User: How can a small protein grip a surface that mixes open backbone, hydrophobic patches and charged groups? The target is a Peptidase M24 domain-containing protein from Pseudomonadota, and the design is a 68-residue minibinder.

Target sequence: MKGRRGPDMAACAAAAKTLFDRVEAHWRDTRCSGVALYDFAHAEAKALGWQLNLDIKGHRVSDFPHAIYRAGDLGDYLERPNGGLWILEIQIAHPHKPYGAFYEDLLV

Starting binder: GPSPEALRELREAKEEILRNDPVYVFPLDPESPERQRVFAEIERPSAEREAAADALTRAFWEAWRASQ

The two are predicted to dock like this:
């Protein structure tokens, strides 16, 4: 864990990972679109007591030589994001305290 | 083109490069030097891993093309 500054920030880091895992499981279990995936992330973050940064919406990795330079964000993607091509990004903030956490990983 | 097995092996190798980021924590104050350093630490290693995955992909297609 990087950027940690104490017990409160450690709880925020743990929440970011928990949220990521729940969103990844939702993606795996429901075969939803990227838009629906981030709608779920937003609702789940609120249910967990954290504020999701709605400007952080993931991204596609290149699948050269057929690079898709204009793929857009995962959270704007209207189809089911296939595994191996998309980075899920989760950035949260504590609703009242001055810290946040970020986790990203490839959906597989 | 390359076989389905070769393409799967490429994908799996890229996945190994791209997975298992650390979790980052940061102050929300935009003027905080620590926040600025943490965000730089997020962006640079992410870009480096993606560049490495792209290099692997490029090498794969160059080798396939050379084998034609």
């Amino acid at each position: 864990m990087k950027g940690r500054r104490g017990p409160d920030m450690a709880a925020c880091a743990a929440a970011a990972k928990t949220l990521f895992d729940r969103v990844e499981a939702h993606w795996r279990d429901t075969r939803c679109s990227g838009v629906a995936l981030y709608d779920f992330a937003h609702a789940e973050a609120k249910a967990l007591g954290w504020q999701l940064n709605l400007d952080i919406k993931g991204h596609r990795v290149s699948d050269f030589p057929h690079a898709i330079y204009r793929a857009g964000d995962l959270g704007d993607y209207l189809e089911r994001p296939n595994g191996g091509l998309w980075i899920l990004e989760i950035q949260i903030a504590h609703p009242h305290k001055p810290y946040g956490a970020f986790y990203e990983d490839l959906l597989v | 083109g390359p076989s389905p097995e070769a393409l799967r092996e490429l994908r799996e190798a890229k996945e190994e490069i791209l997975r298992n980021d650390p979790v980052y924590v940061f102050p929300l104050d935009p003027e905080s030097p620590e926040r600025q350093r943490v965000f730089a630490e997020i962006e640079r290693p992410s870009a480096e891993r993606e560049a490495a995955a792209d290099a692997l992909t490029r090498a794969f297609w160059e080798a396939w093309r050379a084998s034609q």

Expert: It has to replace the water around polar groups with new partners while covering the nonpolar ones. In the starting model, a short binder strand pairs with the target's backbone at G100 and F102, and two helices and the connecting loops add side-chain contacts around it. All structures and binding effects here are computed predictions, with no experimental measurements behind them.

User: The first candidate is R19→Y/V25→Y. In the binder, loop residue R19 forms a salt bridge with target D105 and touches V108, while strand residue V25 rests on target M9 and A13. Does the pair raise, lower or preserve binding?

Expert: It lowers predicted binding sharply. The candidate has no reliable placement on the target, so its contacts are unknown. Losing the charge pair and crowding a valine-sized space with a ring are both plausible causes.

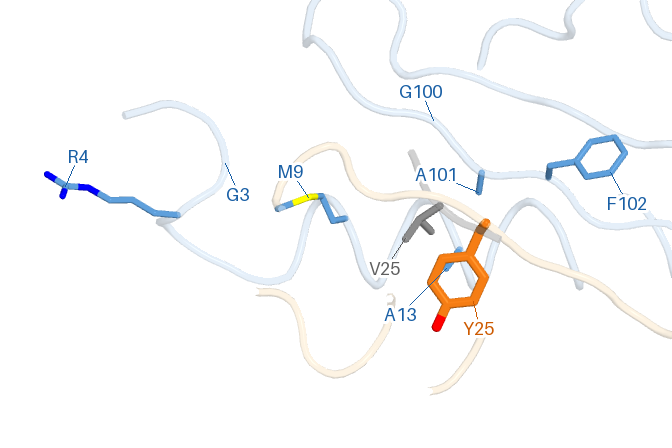
Binder V25→Y is shown with the old side chain gray, the new one orange and target residues, including M9, A13 and F102, blue. In every panel, a dashed line is a polar contact in that particular model; the text goes by what most predictions agree on, which may be fewer bonds.

User: On the binder's second helix, R49 pairs with target E104, and E50 hydrogen-bonds to and leans against target H59. Is binding worse or better with R49→A/E50→S?

Expert: Worse, by prediction, and the bound arrangement is uncertain. Alanine cannot form a salt bridge and serine may be too short to reach H59, but their effects cannot be separated.

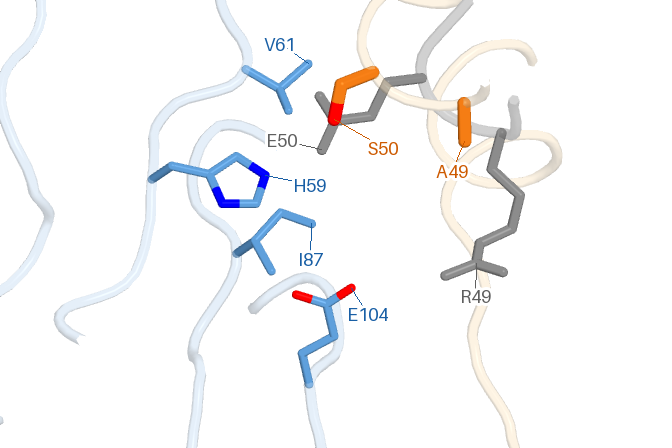
Binder R49→A/E50→S appears beside target H59, V61, I87 and E104.

User: Binder V25 sits against target M9 and A13, and W61, on the second helix, covers target F64 and P65. Is V25→H/W61→Y a favourable change?

Expert: No, it is predicted to be highly unfavourable. No dependable complex emerges. Histidine may be too polar or bulky for the valine's site, and tyrosine offers less nonpolar surface than tryptophan; either could be responsible.

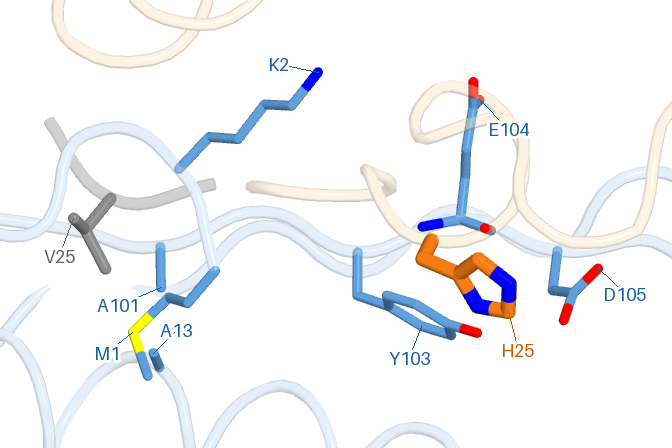
Binder V25→H is overlaid on the earlier design's pose, near target K2, A13 and Y103.

User: The binder's strand residue F26 lies against target Q91, G100 and A101, with a backbone hydrogen bond to G100. Does F26→H make a weaker binder?

Expert: Yes, a much weaker one in the prediction, with no trustworthy binding geometry. Histidine could make the same backbone bond, so the site probably needs phenylalanine's larger, nonpolar ring.

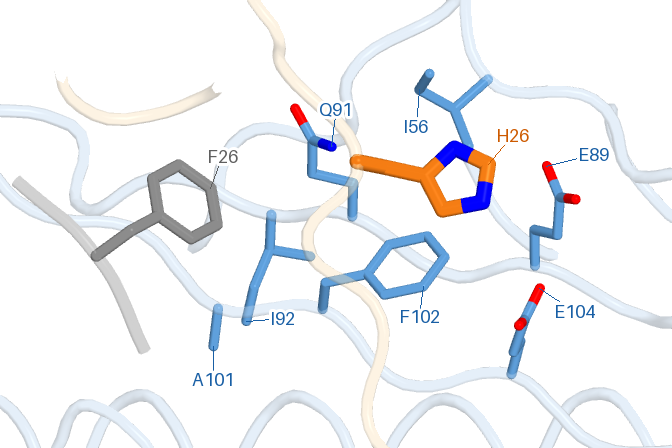
Binder F26→H is overlaid on the earlier design's pose, among target Q91, A101 and F102.

User: What is the expected effect of R19→Y alone, replacing the binder arginine that meets target D105 and V108?

Expert: It is expected to diminish binding. The placement is again unresolved, but the missing positive charge beside D105 is a likely cause. The drop is smaller than with R19→Y/V25→Y, suggesting that V25→Y does harm of its own. The starting binder remains the best design so far.

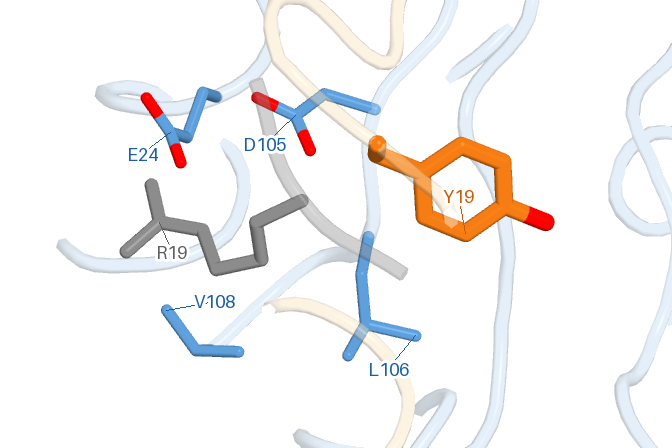
Binder R19→Y is overlaid on the earlier design's pose, beside target D105, L106 and V108.

User: K14, on the binder's first helix, hydrogen-bonds to the backbone of target S62. How should K14→S rank against the best design so far?

Expert: Far above it in predicted binding, so K14→S is carried forward. Serine makes no lasting contact with the target, and the contacts do not explain the gain. Possibly, restraining and partly desolvating the lysine costs more than its hydrogen bond returns.

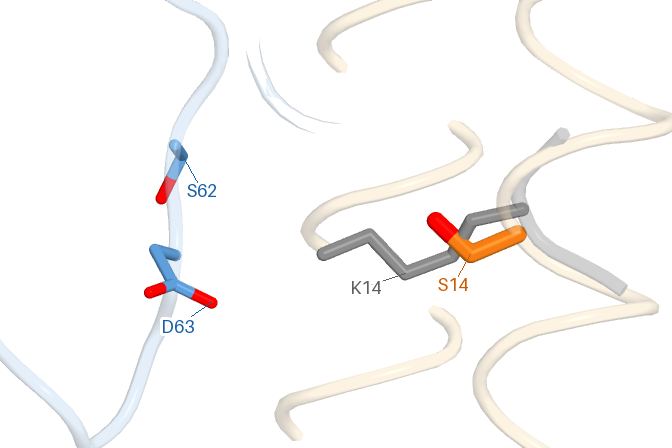
Binder K14→S is shown near target S62 and D63.

User: Binder E15, on the first helix, touches target L106 and V108, while P45, on the second, has no regular target partner. Does adding E15→I/P45→A raise, lower or preserve binding?

Expert: It raises predicted binding greatly, and both substitutions join K14→S in the best design so far. I15 meets the same L106 and V108, and A45 stays clear of the target. Binder R11 gains a hydrogen bond to the backbone of target G83, while binder P22 gains packing and V23 a backbone bond with target K2. Isoleucine probably suits the hydrophobic patch better than a carboxylate, and alanine may steady the helix, but neither can be credited alone.

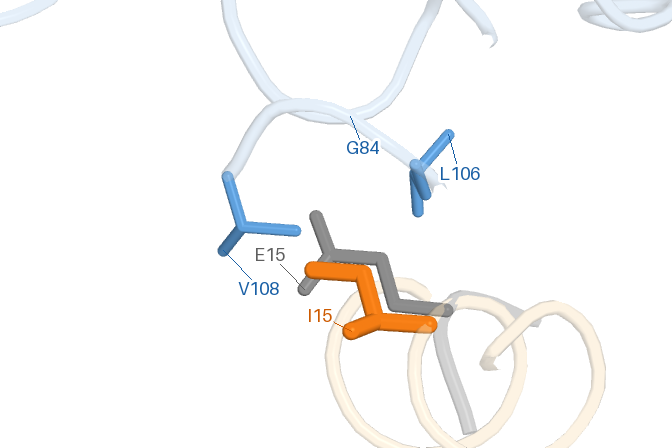
Binder E15→I appears with target G84, L106 and V108.

User: In that design, E41 on the second helix forms a salt bridge with target K2. Is binding worse or better with E41→I?

Expert: Neither; predicted binding is about unchanged, and the substitution is not kept. I41 lets go of the target, binder V25 loses its contacts with target M1 and K2, and binder F39 leaves target Q91. These interactions seem to contribute little overall.

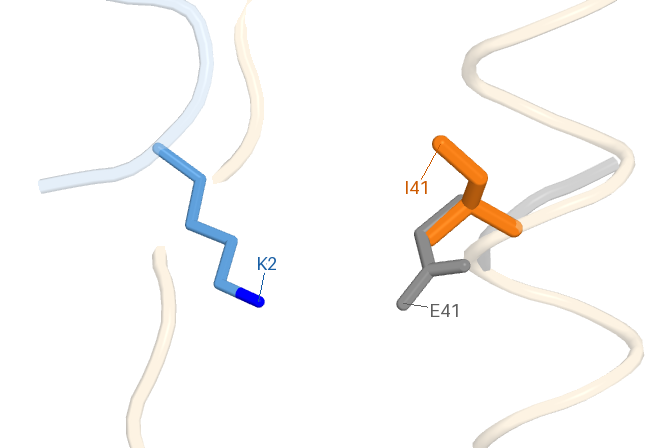
Binder E41→I is shown beside target K2.

User: L18, on the binder's first helix, nestles against target V61 and L106. Is L18→P favourable?

Expert: No, it is computed to be very unfavourable. P18 loses both partners. Binder I17 reaches target L106 in place of I15, binder R11 and N20 lose hydrogen bonds to target G83 and Y103, and binder D21 approaches the like-charged target E104. Proline probably both removes a hydrophobic anchor and distorts the helix.

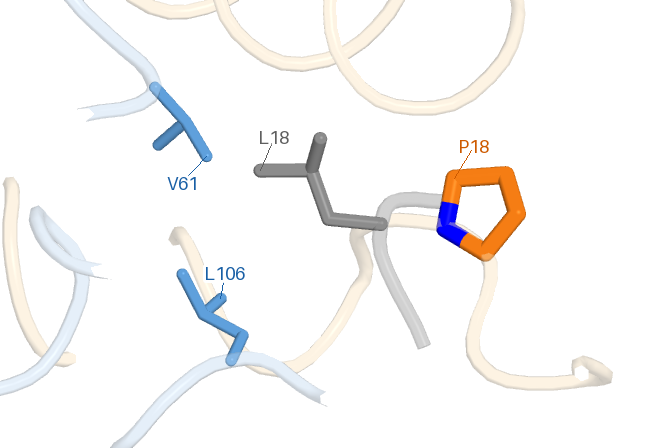
Binder L18→P appears with target V61 and L106.

User: On the binder's second helix, R37 has no persistent target contact, and R49 pairs with target E104. What effect is expected from R37→K/R49→A?

Expert: Binding is expected to diminish greatly. Neither new residue engages the target. The lost salt bridge is the likelier cause, since both candidates containing R49→A fare poorly, although neither isolates it.

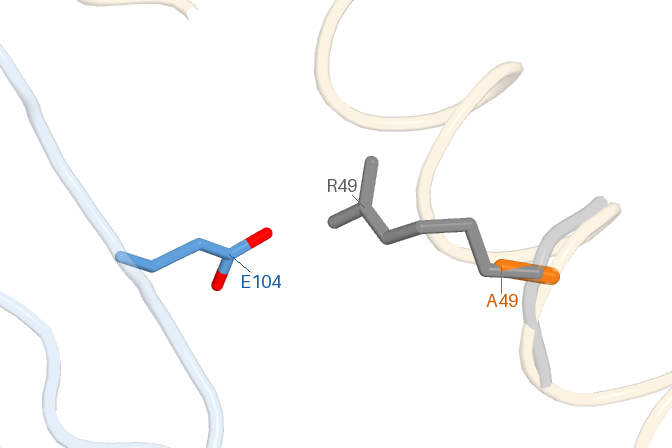
Binder R49→A is shown beside target E104.

User: Binder loop residue N20 bonds through its backbone to target Y103 and D105, and through its side chain to the backbone of E104. Binder E50 bonds to target H59 and touches V61. Where does N20→H/E50→F rank?

Expert: Below the best design so far in predicted binding. H20 only grazes D105, whereas F50 spreads over target H59, V61, I68, Y69, R70 and I87. The first helix gains contacts with target F64 and P65, but binder L18, F39 and T57 lose target L106, Q91 and F64, respectively. The new packing apparently fails to repay the lost hydrogen bonds and shifted fit.

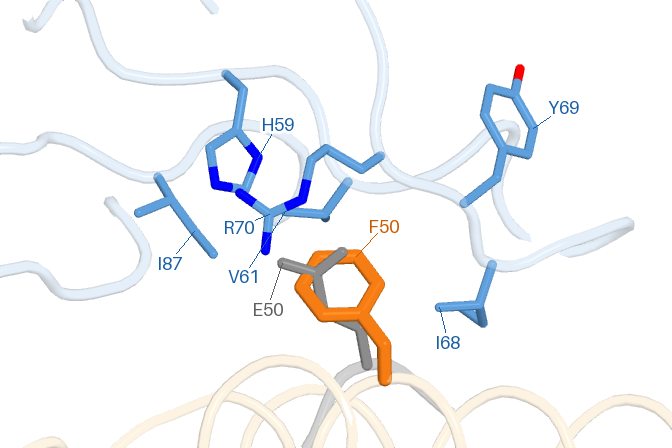
Binder E50→F is shown among target H59, V61, Y69 and I87.

User: E34, on the binder's second helix, lies along target R5 in a salt bridge. Does E34→D raise, lower or preserve binding?

Expert: It roughly preserves predicted binding and is not adopted. The shorter aspartate no longer holds R5, and binder V25 touches R5 in place of target M1, K2 and G3. This end of the target may be flexible enough to trade contacts cheaply.

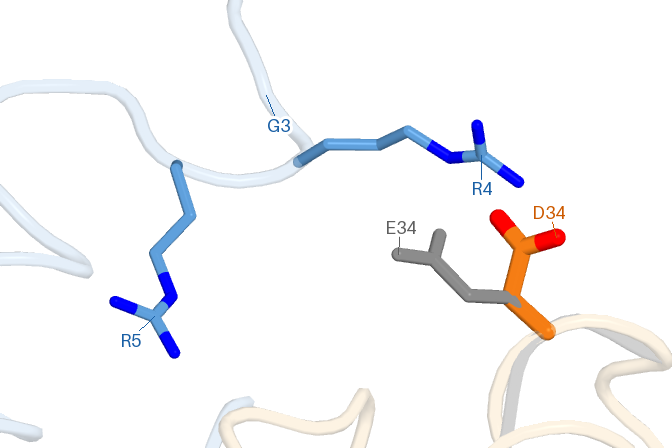
Binder E34→D appears near target G3, R4 and R5.

User: Binder F39, also on the second helix, touches target Q91. Is binding worse or better with F39→W?

Expert: Neither; modelled binding is about the same, so F39 stays. Tryptophan reaches target I56 and F102 as well as Q91, and binder F26 also meets F102. The extra contact brings no evident benefit.

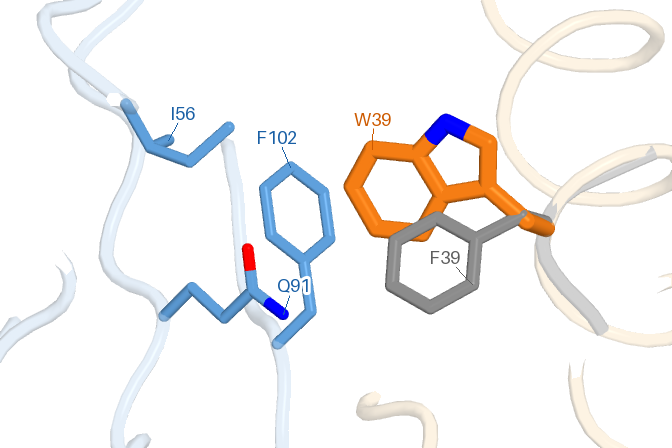
Binder F39→W is shown with target I56, Q91 and F102.

User: The binder's strand residue P27 lightly brushes target M9, P98 and Y99, and F39 rests on target Q91. Is P27→R/F39→Y favourable?

Expert: No, the prediction is strongly unfavourable. R27 skims the same residues, Y39 hydrogen-bonds to Q91, and some packing is added elsewhere, so the contacts leave the drop unexplained. Proline may hold the strand in shape, or the tyrosine hydroxyl may be costly to bury.

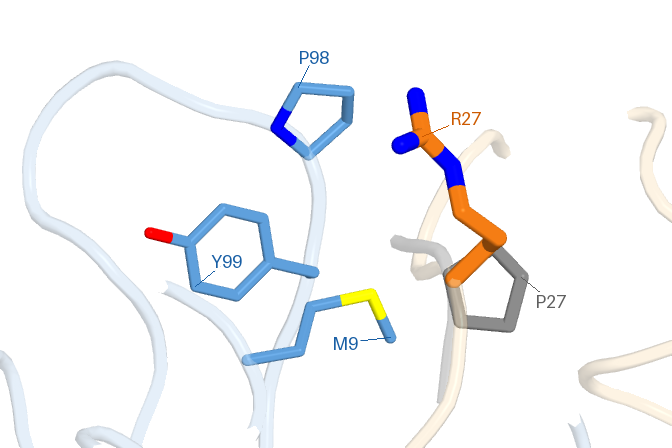
Binder P27→R appears beside target M9, P98 and Y99.

User: I42, on the binder's second helix, presses against target F102. Does I42→R weaken binding?

Expert: Yes, predicted binding is weaker. R42 still touches F102 and hydrogen-bonds to target Q91, which loses its contact with binder F39. Binder S46 also gains a bond to target E104. Placing a charge against this nonpolar spot probably costs more than those bonds recover.

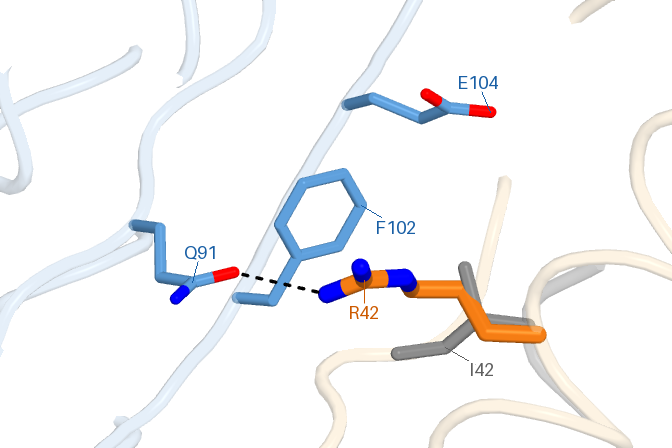
Binder I42→R is shown with target Q91, F102 and E104.

User: Binder loop residue L28 fits against target A93, P98 and Y99, with a backbone bond to P98. S46, on the second helix, only just reaches target E104. How does L28→M/S46→H rank?

Expert: Below the best design so far in computed binding. M28 retains leucine's contacts, H46 touches and hydrogen-bonds to target H59, and binder R19 adds packing with target D105. These contacts do not account for the decline; methionine's flexibility or histidine's bulk might.

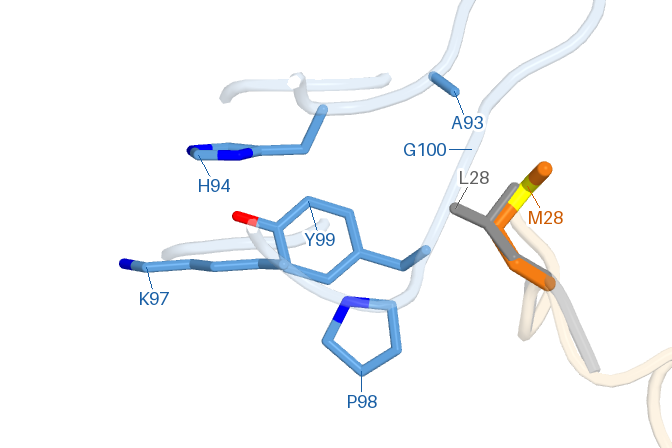
Binder L28→M appears among target A93, P98 and Y99.

User: Which design is best overall?

Expert: The one carrying K14→S/E15→I/P45→A. It is predicted to bind far better than the starting binder, and its interface is modelled with confidence.

Final binder: GPSPEALRELREASIEILRNDPVYVFPLDPESPERQRVFAEIERASAEREAAADALTRAFWEAWRASQ

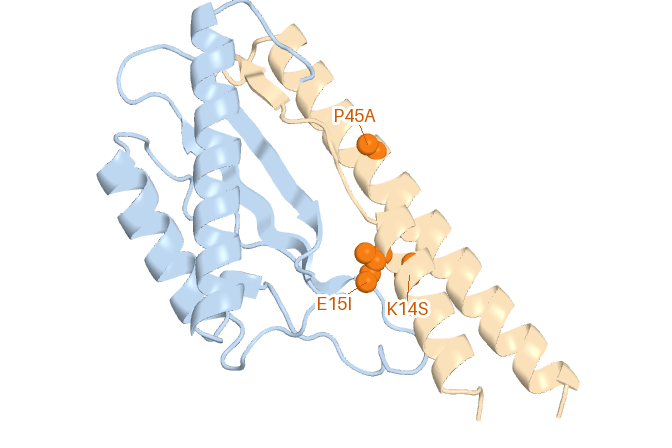
The whole final complex shows the target in pale blue and the binder in pale orange, with the side chains from K14→S/E15→I/P45→A as orange spheres.

User: What does this target want from a binder?

Expert: The predictions favor backbone pairing from binder Y24, F26 and L28 to target F102, G100 and P98, with a nonpolar ring at 26 and probably a compact hydrophobic residue at 25. Around that, they favor leucine at 18 against target V61 and L106, isoleucine at 42 against target F102, and arginine at 19, and probably 49, facing target D105 and E104. Serine is preferred to lysine at 14, and isoleucine at 15 is favored together with alanine at 45.

They argue against proline at binder position 18, tyrosine at 19, histidine at 26 and arginine at 42. Binder N20, P27, L28, S46, E50 and W61 are prudent to keep, though the evidence comes only from paired substitutions. The salt bridges to target K2 and R5 each appear dispensable, and binder position 39 accepts phenylalanine or tryptophan. Added contacts alone are a poor guide to better predicted binding.